# Changing a minibinder against a Chloroflexota aspartic protease family protein

The target is a retroviral-like aspartic protease family protein from a Chloroflexota bacterium.

Target sequence (possibly a single domain): MPLTLRFQEIPSKLFGRIYRPVADVDFKHKTRDIWIPIRLIIDTGADYSVLPRSYALPLGIDLERDCQEHWTIGIGGSERIFLYQGQQVRLGKYARIVPVGFLDREIGPALFGRHEFLETFKAIFADHTVRFVNPRPRKARAR

Starting binder sequence: MKKKREKDKKKLKKYIIKFKESFDIMFAFLDQYENRDDDDDESDKKYEKTFEVLMEVFPEYYFKIKEAIKKLKKQ

Backbone model:
């Protein structure tokens, strides 16, 4: 069954109102049997999903213990990212296990990116909505 | 000795930053809750549990800060 999400309507000083493609994605807490709903900006330009580092707190993730540190080139120069592998997420009824990069910044984007997550769906953007269509099975049919 | 004190100062700074971040993330989730699309019982339960987690984070870092200050005072 497809999932259809409306864009978030946001007041804008420049344009009056703008419409932002967002998705509420459930993130499983590292050690508790609970789901933390995080609103992500749907971003086909993001290679992978990213969160500001503060989002590790409600997820029960320790950036130093649980993540692999990397340095990446950002707009303002190099920036540190903490890569967490194996994050369980849920978009509606669709479950995935995805990598998440925690940006070493207090303030930053919360992005729904491509690698192992957004690209696993057919996503249709129209009329200030996004519709996620079930991906086709990848299993070989040569039986 | 000098390295131990500097290591302990870095820990104190880390805990203070995390304490500040716990306030910032609480406000972010309050805003998200106020602007949620779904208002059914399942959505409310997820946010209730999320806020419970966040409320546990505050005292954890408060006590870590107190402990780290005591450690530096003993040096």
């Amino acid at each position: 069954m497809p999932l259809t999400l409306r864009f978030q309507e946001i007041p804008s000083k420049l344009f009056g109102r703008i419409y932002r493609p967002v998705a509420d994605v459930d993130f499983k807490h590292k050690t508790r049997d609970i789901w933390i709903p995080i609103r992500l900006i749907i971003d086909t330009g993001a290679d992978y999903s990213v969160l500001p580092r503060s989002y590790a707190l409600p997820l029960g993730i320790d950036l130093e213990r649980d993540c692999q540190e990397h340095w990446t080139i950002g707009i303002g120069g190099s920036e540190r990212i903490f890569l967490y592998q194996g994050q369980q997420v849920r978009l509606g009824k669709y479950a995935r296990i995805v990598p998440v990069g925690f940006l070493d910044r207090e303030i930053g984007p919360a992005l729904f990116g491509r690698h192992e997550f957004l690209e696993t769906f057919k996503a249709i953007f129209a009329d200030h909505t996004v519709r996620f269509v079930n991906p086709r099975p990848r299993k070989a049919r040569a039986r | 000795m000098k390295k131990k004190r500097e290591k302990d100062k870095k820990k104190l700074k880390k805990y203070i930053i995390k304490f500040k971040e716990s306030f910032d993330i609480m406000f972010a989730f309050l805003d998200q809750y106020e602007n949620r699309d779904d208002d059914d019982d399942e959505s409310d339960k997820k946010y209730e549990k999320t806020f419970e987690v966040l409320m546990e984070v505050f005292p954890e870092y408060y006590f870590k800060i107190k402990e780290a200050i005591k450690k530096l005072k003993k040096q």

Every structure here is computed, and every gain, loss or neutral effect is a prediction rather than a measurement.

## E56→Q

E56→Q is predicted to be strongly unfavorable for binding. In the starting design, which serves as the parent sequence, E56 sits on the binder's second helix and forms a salt bridge with R32 in a target loop. Glutamine keeps the size but removes the charge, and the mutant has no reliable bound structure. The charge therefore seems to be what matters.

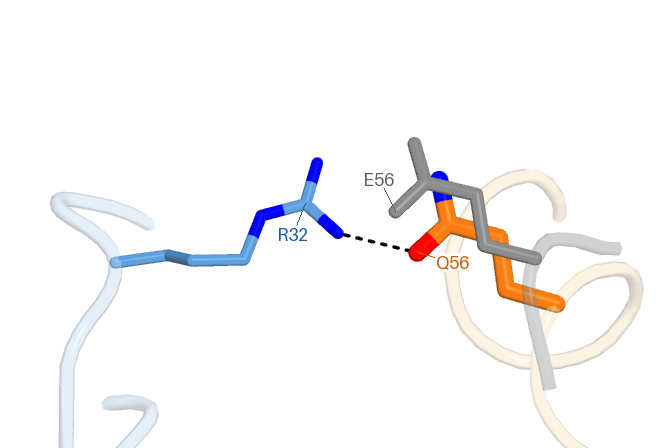
E56→Q beside target R32, with the old side chain in gray, the new one in orange and target residues in blue. Dashes in these pictures mark polar contacts in a single prediction; the text counts only contacts that most of the models share.

## E21→T

E21→T raises a flag for a large predicted loss of affinity. On the binder's first helix, E21 pairs with target R53 and rests against target S54, though it also lies near the like charge of target E106. Threonine would remove both the repulsion and the salt bridge. The mutant cannot be placed with confidence, which suggests that the bridge counts for more.

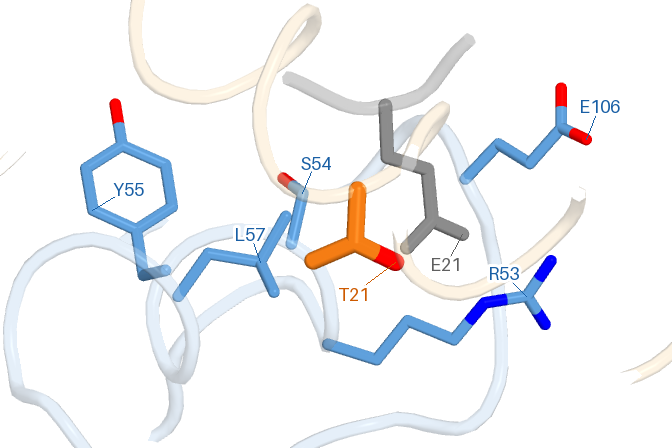
E21→T laid onto the parent's pose, with target R53, S54, Y55, L57 and E106.

## K46→I

With K46→I, computed binding deteriorates sharply versus the parent sequence. K46, on the second helix, lies against target D26 and P37 and forms a salt bridge with D26, despite the nearby positive charge of target R90. No dependable pose emerges for the mutant, plausibly because a branched hydrocarbon cannot replace lysine's long reach and charged tip.

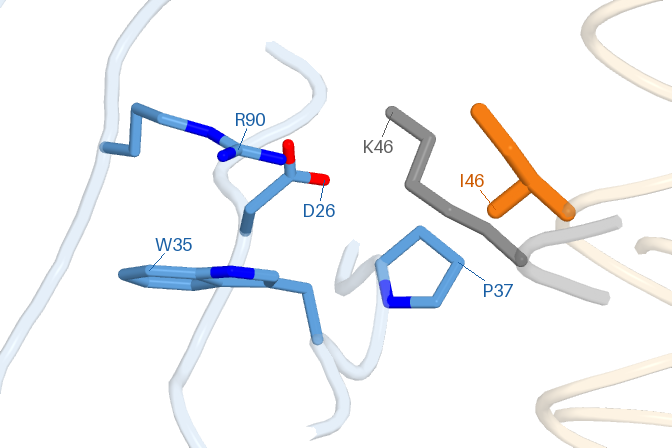
K46→I superimposed on the parent's pose, with target D26, W35, P37 and R90.

## I25→E, Q32→R and E56→F

Judged against the parent sequence, the mutant combining I25→E, Q32→R and E56→F has a far looser predicted hold. On the parent's first helix, I25 packs against target Y55 and P58, while Q32 hydrogen-bonds to the backbone of target P37 and R39 and touches I38 and R39.

The changes put a charge on a nonpolar patch, bring an arginine near target R39 and remove the acid that pairs with target R32. Any of these could hurt, and the mutant's pose is too uncertain to tell them apart.

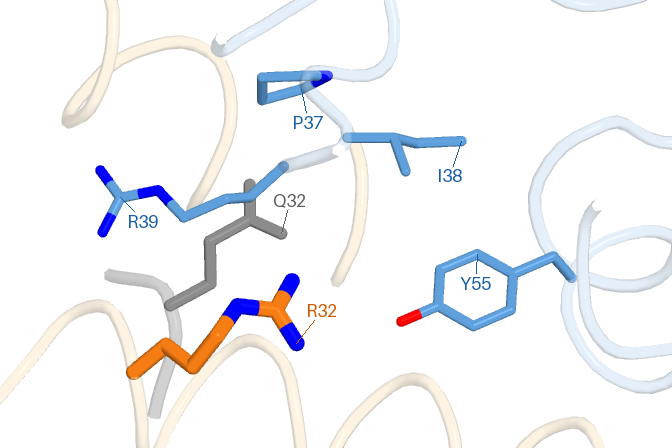
Q32→R laid onto the parent's pose, with target P37, I38, R39 and Y55.

## E21→A, L54→K and E56→T

With E21→A, L54→K and E56→T, the modelled grip on the target loosens greatly, and no trustworthy complex results. The acids that pair with target R53 and R32 are both gone, and lysine replaces a second-helix leucine that packs against target P58. Removing either acid is already costly in the single mutants, so we learn little about L54 itself.

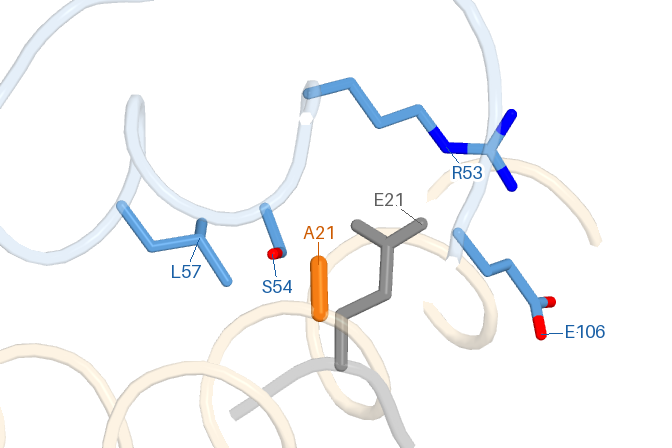
E21→A superimposed on the parent's pose, with target R53, S54, L57 and E106.

## E56→K

Predicted binding by the E56→K mutant trails far behind that of the parent sequence. Lysine puts a positive charge where glutamate pairs with target R32, and the binder's placement is again uncertain. Repulsion may contribute, but neutral glutamine also fares badly, so the missing salt bridge is the simpler explanation.

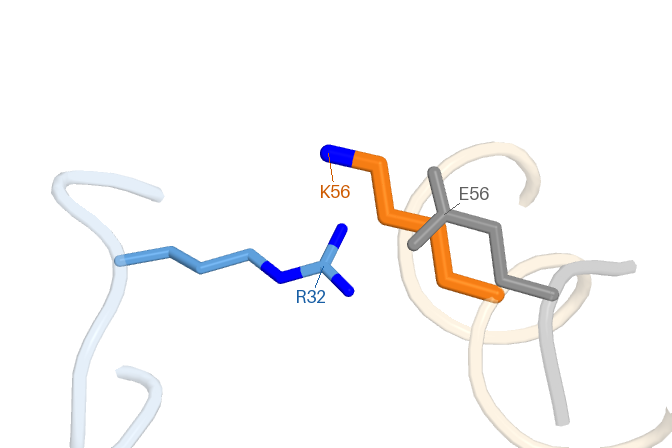
E56→K laid onto the parent's pose, beside target R32.

## E21→D

E21→D is predicted to be favorable for binding. Aspartate, shorter by a methylene group, keeps the salt bridge to target R53 and the contact with S54. It now also packs against R53 and no longer sits close to target E106. Elsewhere, binder I25 gains contact with target S54, while binder F29 loses contact with target I38.

The shorter acid appears to keep the attraction while escaping the repulsion. This mutant becomes the parent sequence.

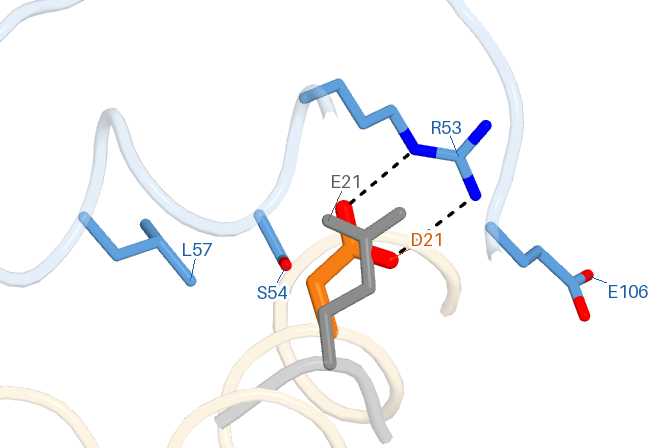
E21→D with target R53, S54, L57 and E106.

## E56→W

The flag on E56→W is for a steep drop in predicted affinity. Tryptophan can stack against arginine in some interfaces, but here it yields no credible bound arrangement. An aromatic ring apparently cannot stand in for the salt bridge to target R32.

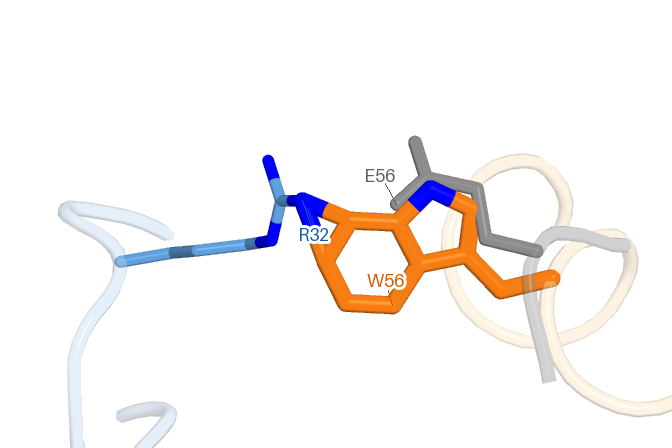
E56→W beside target R32.

## K20→Y, D21→E and N35→E

With K20→Y, D21→E and N35→E, all on the first helix, computed binding deteriorates greatly versus the parent sequence. Y20 merely packs against target E106, where K20 forms a salt bridge. E21 still pairs with target R53, but trades its packing on R53 and S54 for contact with E106. E35 keeps the backbone hydrogen bond to target R39 and adds a hydrogen bond to target Q8, and binder F29 regains target I38.

A plausible cost is that target E106 loses a positive partner just as the longer acid returns beside it, although no change is isolated here.

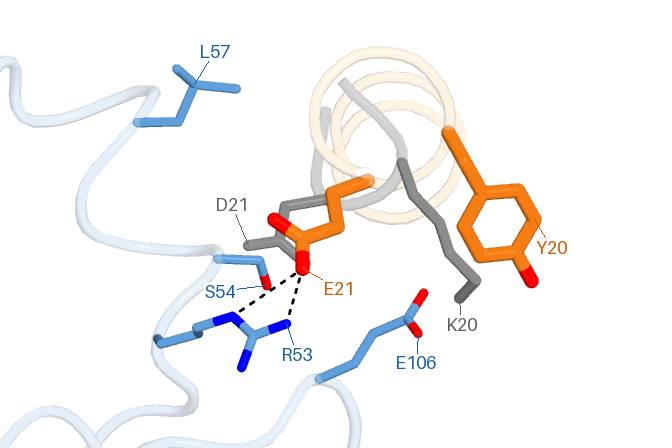
D21→E and K20→Y with target R53, S54, L57 and E106.

## I25→H

Judged against the parent sequence, the I25→H mutant's predicted hold is looser. Histidine touches the same residues as isoleucine: S54, Y55 and P58 on a target helix. Around it, however, binder D21 stops packing against target R53 and binder F29 loses target I36, while binder D24 moves away from the like charge of target E106. A flat, polar ring probably fits this patch less well than an aliphatic side chain and unsettles its neighbors.

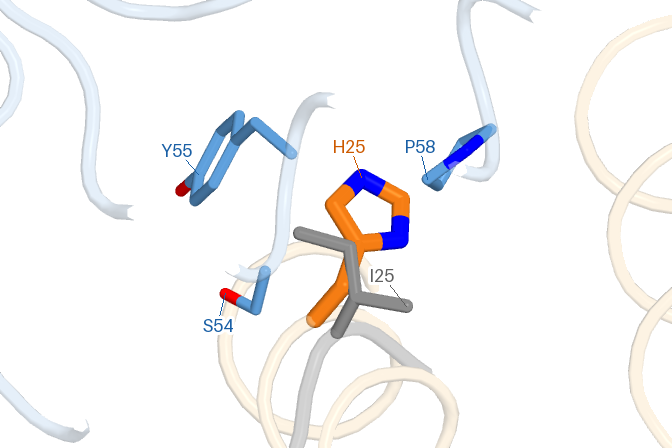
I25→H with target S54, Y55 and P58.

## D24→E

With D24→E, the modelled grip neither tightens nor loosens. Both acids at this first-helix position lie near the negative charge of target E106, so the extra length leaves the mismatch in place. The parent sequence keeps D24.

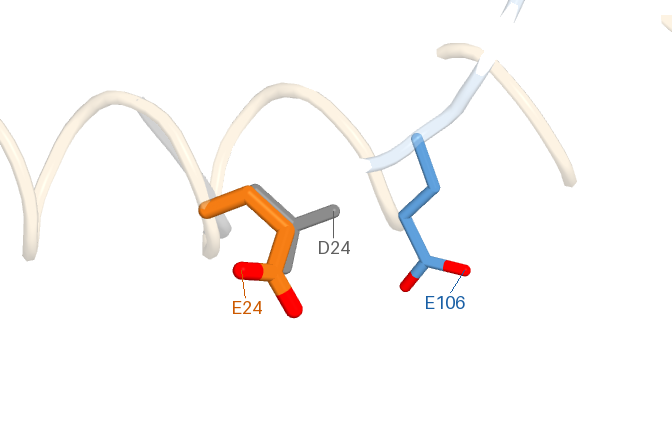
Binder D24→E beside target E106.

## D21→E, Q32→L and L54→F

Predicted binding by the mutant with D21→E, Q32→L and L54→F falls far short of the parent sequence's. E21 keeps the bridge to target R53 but again approaches target E106. L32 packs against target P37, I38 and R39, yet its side chain cannot make glutamine's hydrogen bonds to that strand. F54 touches target P58, as leucine does.

Binder F29 and T50 gain contact with target P37, and binder D24 moves away from target E106. Meanwhile, binder K20 loses its bridge to E106 and binder I25 loses target P58. The new packing seems not to repay these losses, though the blame cannot be assigned to one change.

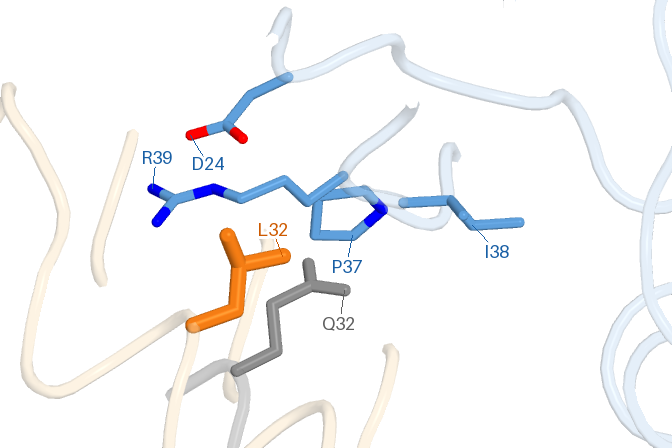
Q32→L with target D24, P37, I38 and R39.

## D24→I, I25→V and K49→D

Together, D24→I, I25→V and K49→D are predicted to be favorable for binding. I24 packs against target E106, replacing a like-charge encounter. The smaller V25 keeps the contacts with target S54, Y55 and P58, and D49, on the second helix, touches target I34 just as lysine does. Binder F29 recovers target I38 and binder K46 gains target W35, although binder D37 now lies near another acid, target D24.

Relief of the repulsion at target E106 is an appealing explanation and fits the neutral result of D24→E, but the credit belongs to the set. All three changes carry into the new parent sequence.

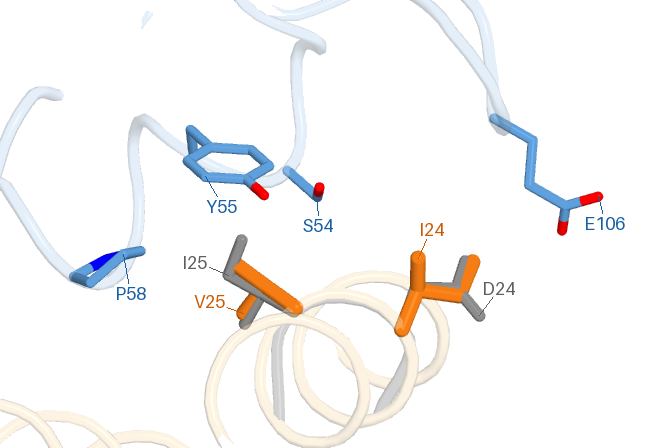
Binder I25→V and D24→I with target S54, Y55, P58 and E106.

## I17→T

I17→T is flagged as likely to leave predicted affinity unchanged. Both side chains only graze target R53 from the first helix, so there is probably little to gain or lose by adding polarity. The change is not kept.

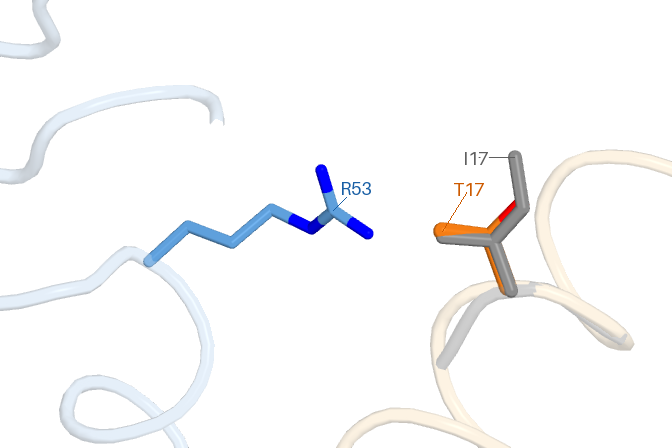
I17→T beside target R53.

## F29→M

With F29→M, computed binding holds steady versus the parent sequence. From the first helix, F29 reaches target I36, I38, Y55 and P58, whereas methionine packs only against target P37. The contacts do not explain why so much lost packing costs so little. The parent sequence retains F29.

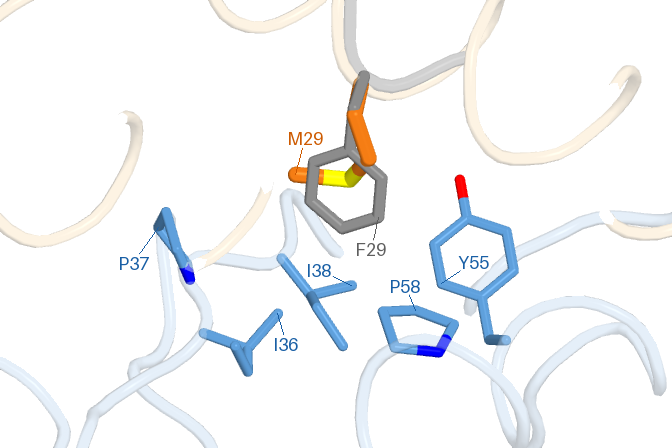
F29→M with target I36, P37, I38, Y55 and P58.

## S22→T, R36→D and V57→L

Judged against the parent sequence, the mutant with S22→T, R36→D and V57→L has a predicted hold that is neither firmer nor looser. Binder position 22 still only brushes target L57, binder position 57 still packs against it, and binder Y61 joins in.

In the binder's loop, R36 barely reaches target R39, whereas D36 forms a salt bridge with it and lies near target D24. Binder D37 gives up that same attraction and repulsion, so one acid seems simply to take over from its neighbor. None of these changes is kept.

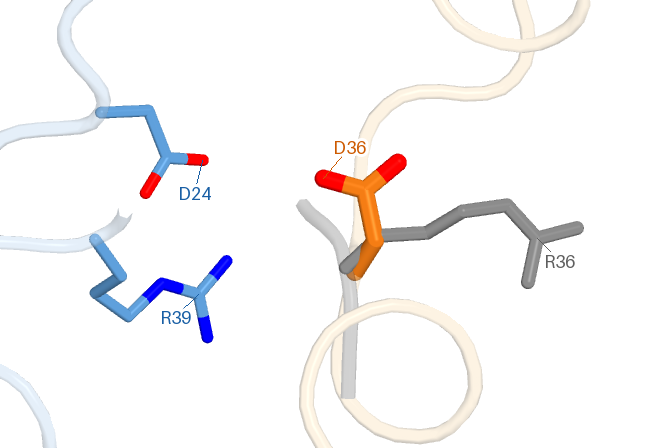
R36→D with target D24 and R39.

## V25→H, A28→V and N35→E

With V25→H, A28→V and N35→E, the modelled grip loosens markedly. H25 keeps valine's partners, and V28, like alanine, hardly touches target Y55. E35 exchanges the backbone hydrogen bond to target R39 for a salt bridge and adds a hydrogen bond to target Q8. Binder K18 gains a bridge to target D62, and binder I24 touches target S54.

Binder F29, however, loses target I36, I38 and Y55. This echoes I25→H and suggests that histidine disturbs the packing, but F29→M loses these contacts with little effect, so they are unlikely to explain the whole drop.

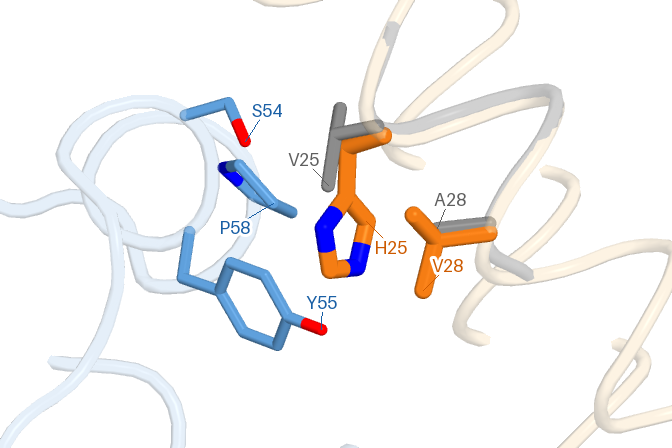
V25→H and A28→V with target S54, Y55 and P58.

## The final design

The best design carries E21→D, D24→I, I25→V and K49→D. It has a confidently modelled interface and is predicted to bind far better than the starting design.

Final binder sequence: MKKKREKDKKKLKKYIIKFKDSFIVMFAFLDQYENRDDDDDESDKKYEDTFEVLMEVFPEYYFKIKEAIKKLKKQ

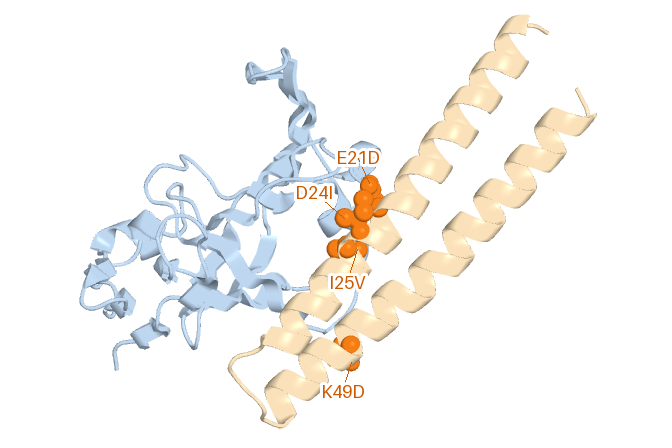
The whole final complex, with the target in pale blue, the binder in pale orange and side chains that differ from the start as orange spheres.

## What this target wants from a binder

The predictions favor charged partners for target R32, R53 and D26. That means glutamate at binder position 56, an acid at 21, preferably aspartate, and lysine at 46. Every single change that removes one of these charges is predicted to be very costly.

They also favor aliphatic side chains at binder positions 24 and 25, with isoleucine against target E106 and valine or isoleucine against target S54, Y55 and P58. The support for I24, V25 and D49 comes only from their combination. Binder F29, V53 and L54 help cover target P58, though methionine is tolerated at 29. Binder Q32 and N35 hydrogen-bond to the target strand around R39 and are sensible to keep, although neither is changed alone. Lightly engaged positions such as 17 appear more forgiving.

The predictions argue against histidine at binder position 25 and, more tentatively, against acids crowding target E106 or trading Q32's hydrogen bonds for nonpolar packing.